User: An asparagine sits in a short helical stretch of my target, a structural protein of a virus particle, with leucines and alanines around it. How does a nanobody engage that patch?

The target sequence is: MATRPNIKLLKGVDNNVYALLNAQTGYPAVTVGAALRIQNKGGPDVYIQEGLASIEVNGGTTLTTNKQACTKSDAVGVIATCINNTIINVEVI

The starting nanobody is: QVQLVESGGGLVQAGGSLRLSCAASGSISSAEQVGWYRQAPGKQRELVAAIYSSGRINYADSVKGRFTLSRDNAKNTVYLQMNSLKPEDTAVYYCNVYSYGNYWGQGTQVTVSS

Reply: That is the target's Asn22, in the helix from Ala19 to Ala23. All structures and outcomes here come from computational prediction, with no binding measured in an assay. Numbering runs sequentially along each chain, without an antibody scheme.

The nanobody's Glu32 and Gln33 in CDR1, Tyr52, Ser54 and Arg56 in CDR2, and Tyr98 in CDR3 gather around this helix. Its framework residues Tyr37, Arg45 and Trp104 rest on target Leu52, and its Gln44 meets target Val76. Every swap is in the nanobody, and each mutant is compared with the parent, the best design up to that point.

User: What happens with histidine in place of Tyr52?

Reply: That swap is predicted to be severely damaging. Tyr52 lies against target Ala19 and Asn22, and with histidine the nanobody has no reliable placement. The smaller, more polar ring probably covers the helix less well.

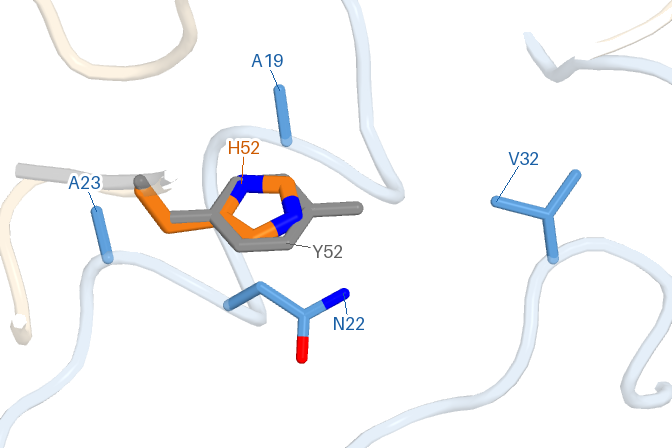
Histidine in place of Tyr52 near target Ala19, Asn22 and Ala23, with the old side chain gray, the new one orange and target residues blue. Here and below, any dashes link polar atoms that lie close in one sampled model; the text goes by what most predictions agree on, which may be fewer bonds.

User: And lysine in place of Ser54, with phenylalanine in place of Tyr98?

Reply: The pair is predicted to be advantageous, and this mutant becomes the parent. Ser54 hydrogen-bonded to the backbone of target Asn22 and touched Ala23, whereas lysine only grazes target Thr25. Phe98 keeps tyrosine's packing on target Asn15, Asn16, Ala19 and Leu20 but loses its bond to the Asn16 backbone.

Elsewhere, the nanobody's Tyr37 gains a hydrogen bond to target Asn16, its Asn102 gains one to the backbone of target Asp14, and its Arg56 stops packing on target Asn22. The new bonds may outweigh the losses, but neither swap can be credited alone.

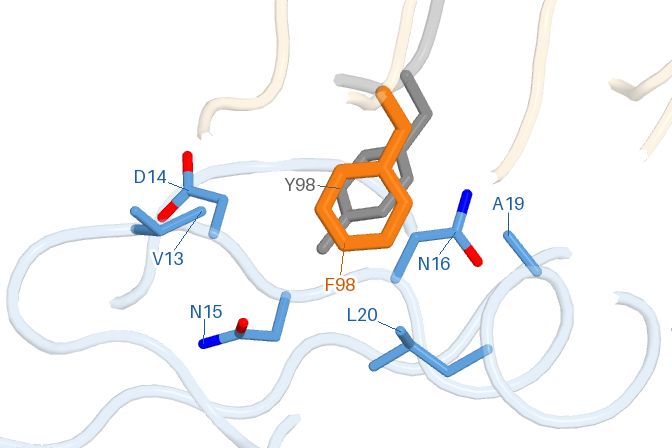
Phenylalanine in place of Tyr98, with target Asn15, Asn16, Ala19 and Leu20.

User: What about serine in place of Arg56 and aspartate in place of Asn102?

Reply: Together they are predicted to be very damaging, and no dependable pose emerges. The parent's Arg56 hydrogen-bonds to target Asn22 and the Tyr27 backbone, and leans on Ala29. Serine is probably too short for that, while aspartate would put a negative charge beside target Asp14. Either could be responsible.

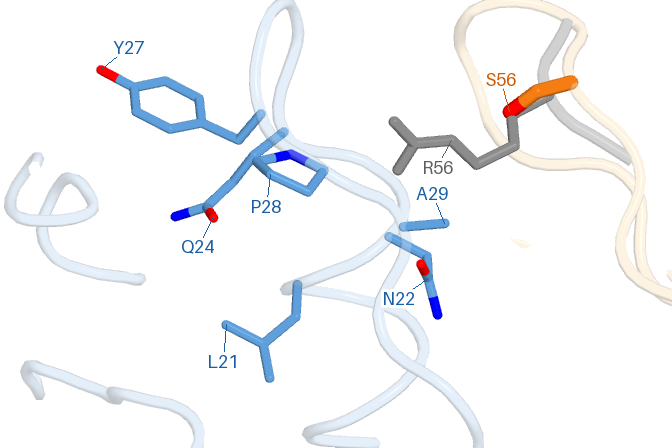
Serine in place of Arg56, overlaid on the parent's pose near target Asn22, Tyr27 and Ala29.

User: Suppose we have leucine in place of Ser53 and arginine in place of Asn102.

Reply: This mutant is also predicted to be badly damaging, with its position on the target uncertain. Ser53 bonds to the backbone of target Ala23, which a leucine side chain cannot do. Arginine might seem a good partner for target Asp14, but asparagine's bond is to the backbone, where reach and direction may matter more than charge.

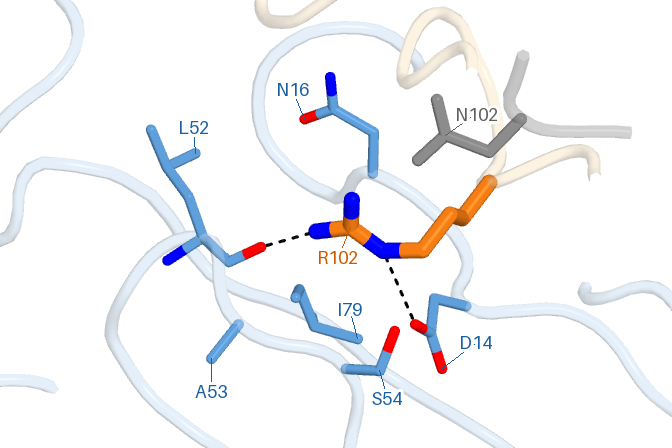
Arginine in place of Asn102, with target Asp14, Asn16, Leu52 and Ile79.

User: How does lysine in place of Arg56 fare?

Reply: Even alone, it is predicted to be highly damaging, leaving no trustworthy pose. Positive charge is evidently not enough. Arginine's flat guanidinium group donates hydrogen bonds across a wider span than lysine's amine, which plausibly lets it bridge the backbones of target Asn22 and Tyr27.

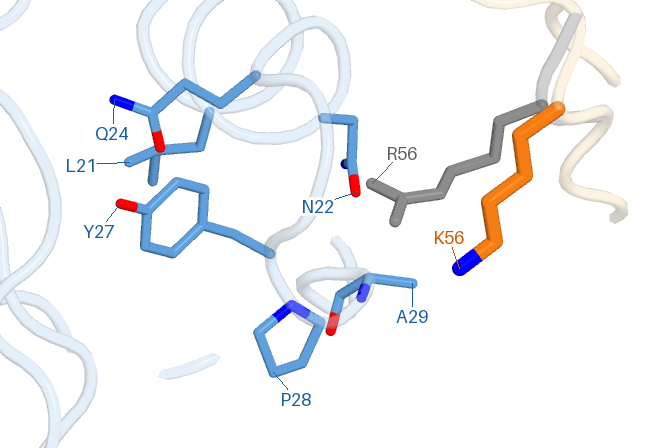
Lysine in place of Arg56, set onto the parent's pose beside target Asn22, Tyr27 and Ala29.

User: And aspartate in place of Asn58?

Reply: It is predicted to be damaging, though less drastically. Asn58, in CDR2, brushes target Val32, while aspartate makes no lasting contact. The nanobody's Arg56 regains packing on target Asn22 but loses its bond to the Tyr27 backbone, so the new negative charge may be drawing the arginine out of position.

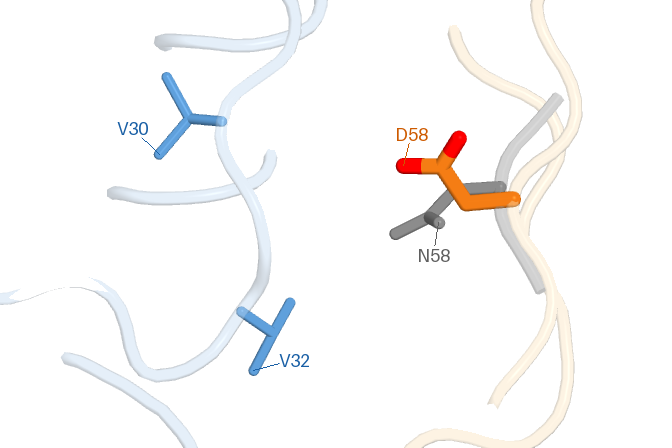
Aspartate in place of Asn58, with target Val30 and Val32.

User: What of leucine in place of Arg56 plus tyrosine in place of Phe98?

Reply: The combination is predicted to be strongly damaging, and the complex cannot be modelled with confidence. Leucine has no side-chain donors for target Asn22 and Tyr27. That makes it the likelier cause, since the starting design docks with Tyr98, though the effects are not separated.

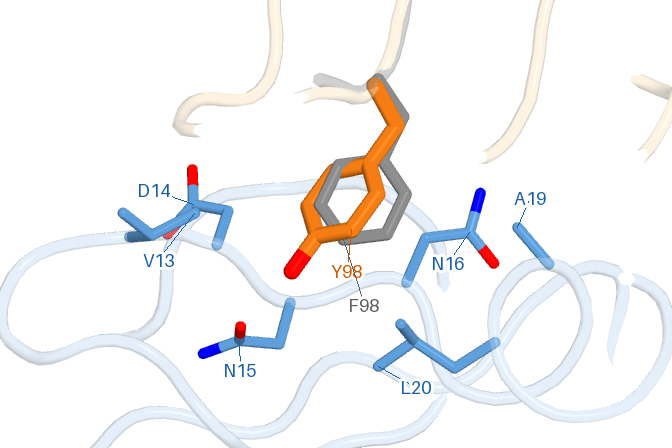
Tyrosine in place of Phe98, superposed on the parent's pose near target Asn15, Asn16, Ala19 and Leu20.

User: Next, serine in place of Tyr52 and glycine in place of Ser53?

Reply: Those swaps are predicted to be deeply damaging, with no settled placement. They remove both the ring lying on target Ala19 and Asn22 and the hydroxyl beside the Ala23 backbone. Glycine may also loosen CDR2.

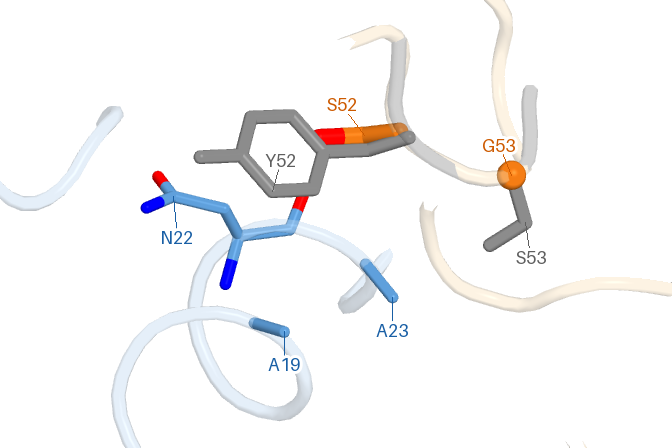
Serine in place of Tyr52 and glycine in place of Ser53, laid onto the parent's pose by target Ala19, Asn22 and Ala23.

User: What if serine in place of Tyr52 comes with leucine in place of Phe98?

Reply: Again the result is predicted to be severely damaging, and the pose is unresolved. Both original rings press on target Ala19. Alanine offers only a methyl group, so the nanobody probably has to supply the bulk that closes this part of the interface.

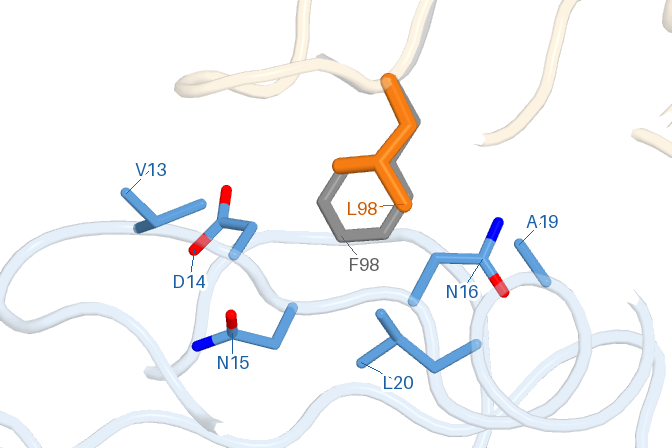
Leucine in place of Phe98, overlaid on the parent's pose with target Asn15, Asn16, Ala19 and Leu20.

User: How about tyrosine in place of Arg56 and serine in place of Gly101?

Reply: This pairing is predicted to be very damaging, yielding no credible docking. Tyrosine is large, but its hydroxyl is unlikely to reproduce arginine's bridge between target Asn22 and Tyr27. Gly101, in CDR3, only skims target Val13, and serine's share of the loss is unknown.

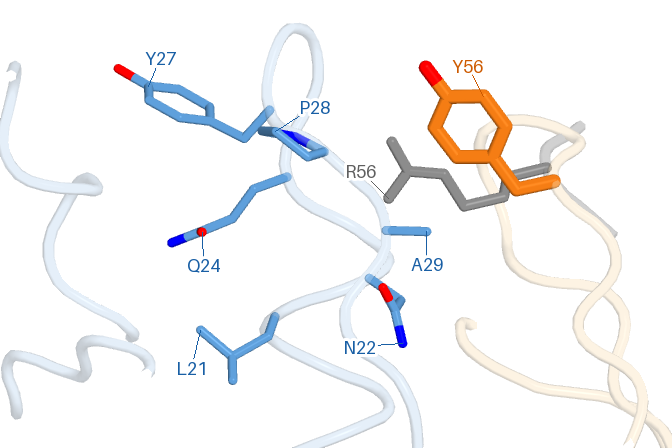
Tyrosine in place of Arg56, near target Asn22, Tyr27 and Ala29.

User: And histidine in place of Arg56 with proline in place of Tyr100?

Reply: They are predicted to be heavily damaging, with the nanobody's placement again in doubt. Histidine can donate hydrogen bonds but lacks arginine's reach. Tyr100 has only glancing contact with target Leu10 and Val13, though proline could reshape CDR3.

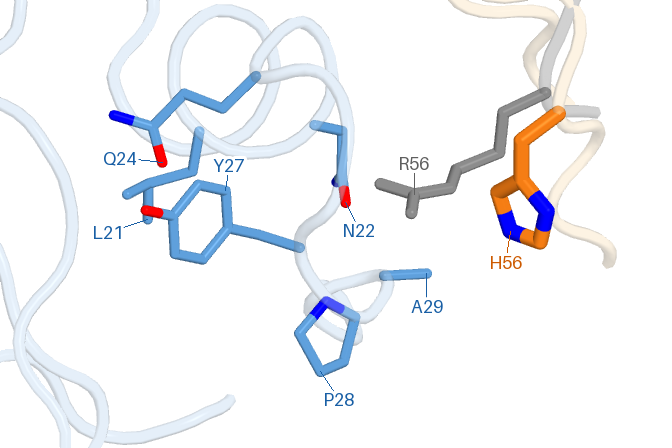
Histidine in place of Arg56, beside target Asn22, Tyr27 and Ala29.

User: What do phenylalanine in place of Gln33 and tryptophan in place of Ser53 do?

Reply: The two are predicted to be highly damaging, although the nanobody still docks. Phe33 touches target Ala19 as glutamine did, and Trp53 packs against target Ala23 without serine's backbone bond. The nanobody's Phe98 shifts from target Ala19 to Val13, suggesting that the added bulk disturbs the fit around the helix.

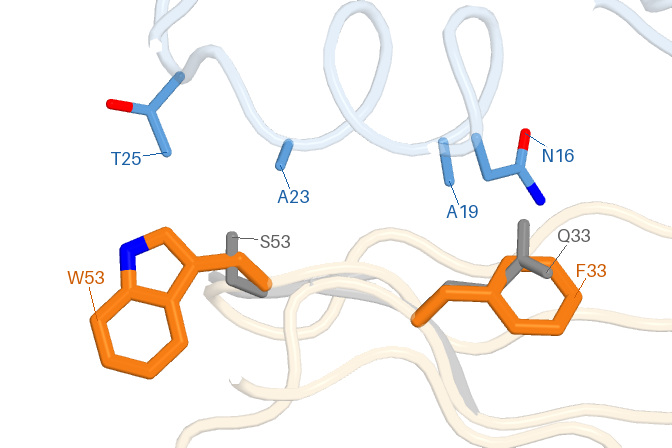
Phenylalanine in place of Gln33 and tryptophan in place of Ser53, with target Asn16, Ala19, Ala23 and Thr25.

User: What about tyrosine in place of Phe98 and asparagine in place of Gly101?

Reply: That mutant is predicted to be badly damaging. Tyr98 recovers its bond to the backbone of target Asn16 and touches Asp14, but leaves Leu20. Asn101 merely grazes target Val13 and Asp14. The nanobody's Leu47 picks up target Val32, yet its Tyr37 loses the bond to target Asn16, its Glu32 leaves target Ala23, and its Arg45 leaves target Leu52. The recovered bond seems a poor trade for this wider shift, which either swap could cause.

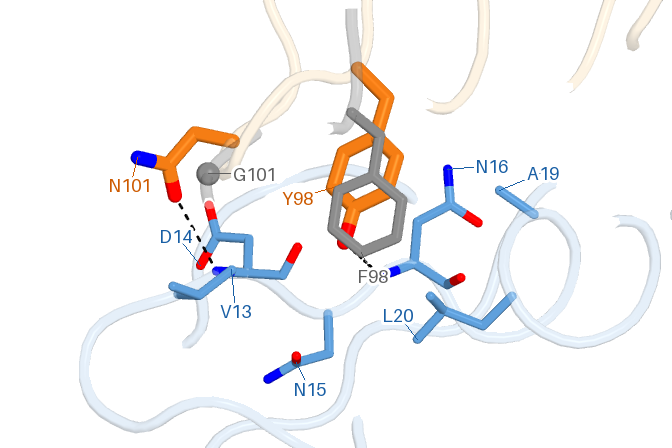
Tyrosine in place of Phe98 and asparagine in place of Gly101, with target Val13, Asp14, Asn16, Ala19 and Leu20.

User: And lysine in place of Gln33 with phenylalanine in place of Gly101?

Reply: These are predicted to be strongly damaging, with no convincing pose. Lysine would bring a charge against target Ala19, and phenylalanine adds a ring near target Val13, where CDR3 may need glycine's compactness or flexibility.

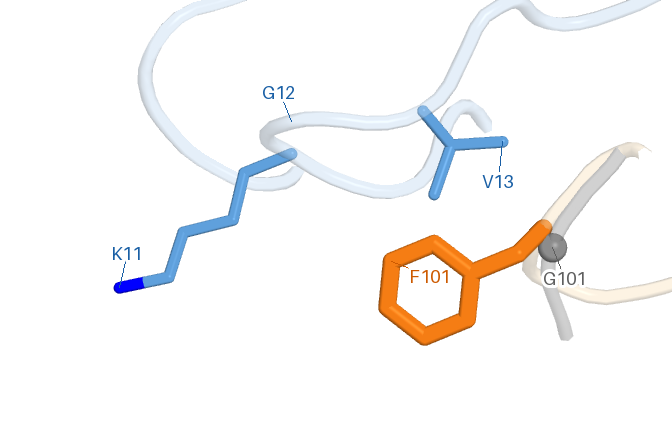
Phenylalanine in place of Gly101, placed on the parent's pose near target Lys11, Gly12 and Val13.

User: How does arginine in place of Tyr100 turn out?

Reply: It is predicted to be damaging. Tyrosine lightly touches target Leu10 and Val13, and arginine retains only the Val13 contact. A ring may suit these hydrophobic neighbours better, but such faint contacts explain little.

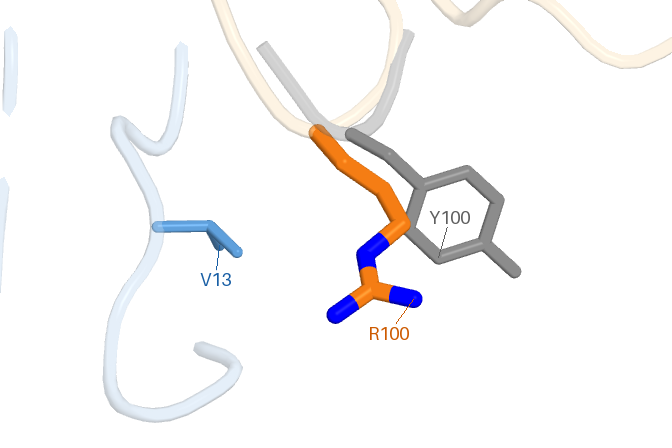
Arginine in place of Tyr100 beside target Val13, with the parent laid onto the mutant's pose.

User: What about leucine in place of Phe98 by itself?

Reply: This swap is predicted to be severely damaging, enough on its own to lose a reliable pose. Hydrophobicity therefore seems insufficient. A broad ring can span target Asn15, Asn16, Ala19 and Leu20, which branched leucine probably cannot.

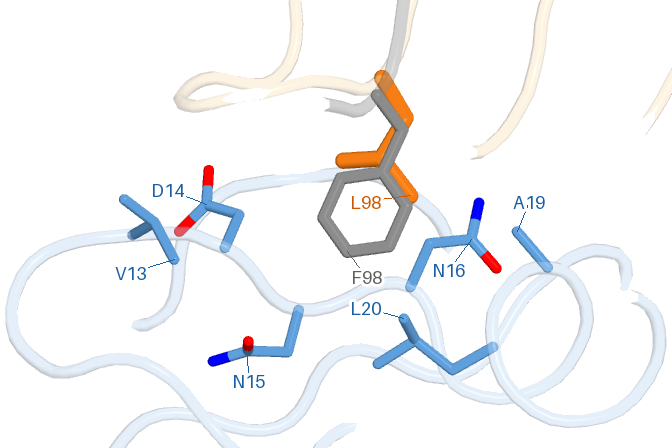
Leucine in place of Phe98, with target Asn15, Asn16, Ala19 and Leu20.

User: And tyrosine in place of Glu32?

Reply: Tyrosine here is predicted to be advantageous, making this mutant the new parent. In the previous parent, glutamate touches only target Ala23, while tyrosine covers Leu20 as well. An aromatic ring likely suits this nonpolar face of the helix better than a carboxylate.

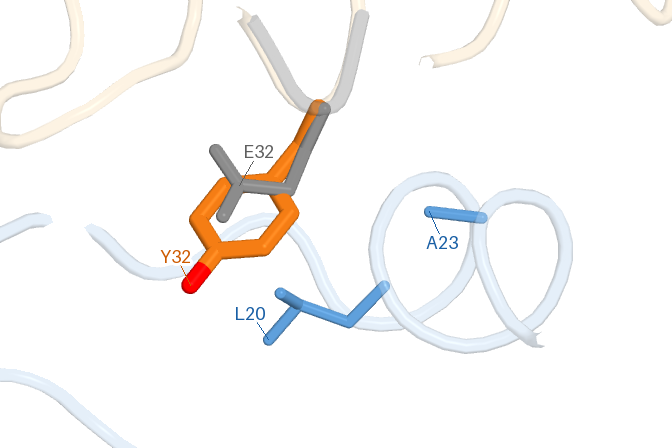
Tyrosine in place of Glu32, against target Leu20 and Ala23.

User: What happens with glycine in place of Lys54 and threonine in place of Ile57?

Reply: The pair is predicted to be advantageous and is carried forward. Lys54 rests on target Thr25 in this parent, and glycine hardly reaches it. Neither residue at position 57 holds a target contact. The nanobody's Arg56 exchanges its bond to the side chain of target Asn22 for packing, while keeping its backbone bonds. These contacts do not explain the gain, though CDR2 may adopt its shape more easily.

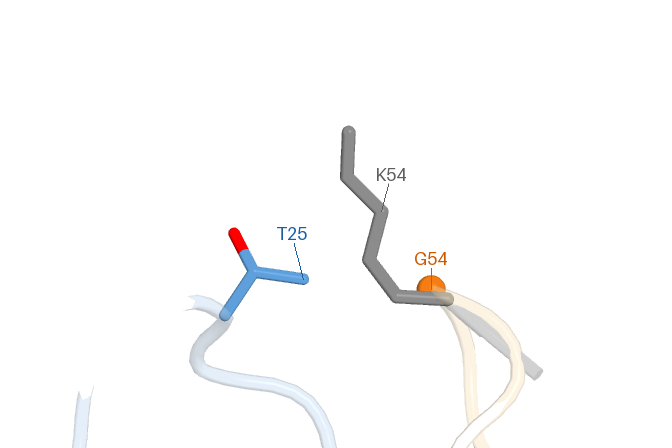
Glycine in place of Lys54, next to target Thr25.

User: Which design is best overall?

Reply: The one carrying Tyr32, Gly54, Thr57 and Phe98. It is predicted to bind far better than the start, with a confidently modelled interface.

Its sequence is: QVQLVESGGGLVQAGGSLRLSCAASGSISSAYQVGWYRQAPGKQRELVAAIYSGGRTNYADSVKGRFTLSRDNAKNTVYLQMNSLKPEDTAVYYCNVFSYGNYWGQGTQVTVSS

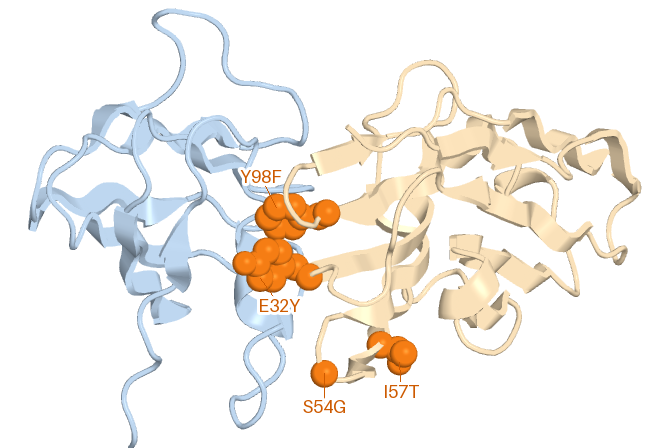
The whole final complex, with the target pale blue, the nanobody pale orange and side chains differing from the start as orange spheres.

User: So what does this target want from a binder?

Reply: The predictions favor aromatic rings around the target helix: the nanobody's Tyr32 over target Leu20 and Ala23, its Tyr52 over target Ala19 and Asn22, and its Phe98 across target Asn15, Asn16, Ala19 and Leu20. They favor arginine at position 56, bonding to the backbones of target Asn22 and Tyr27 despite the like charge of target Arg4 nearby.

Supporting these, the nanobody's Asn102 bonds to the backbone of target Asp14, and its Tyr37 bonds to target Asn16 while joining its Arg45 and Trp104 on target Leu52. Position 54 needs no long side chain.

The predictions argue against histidine at nanobody position 52, leucine at 98, aspartate at 58, arginine at 100 and even lysine at 56. Keeping its Gln33, Ser53, Gly101 and Asn102 also looks prudent, though that evidence comes only from paired swaps.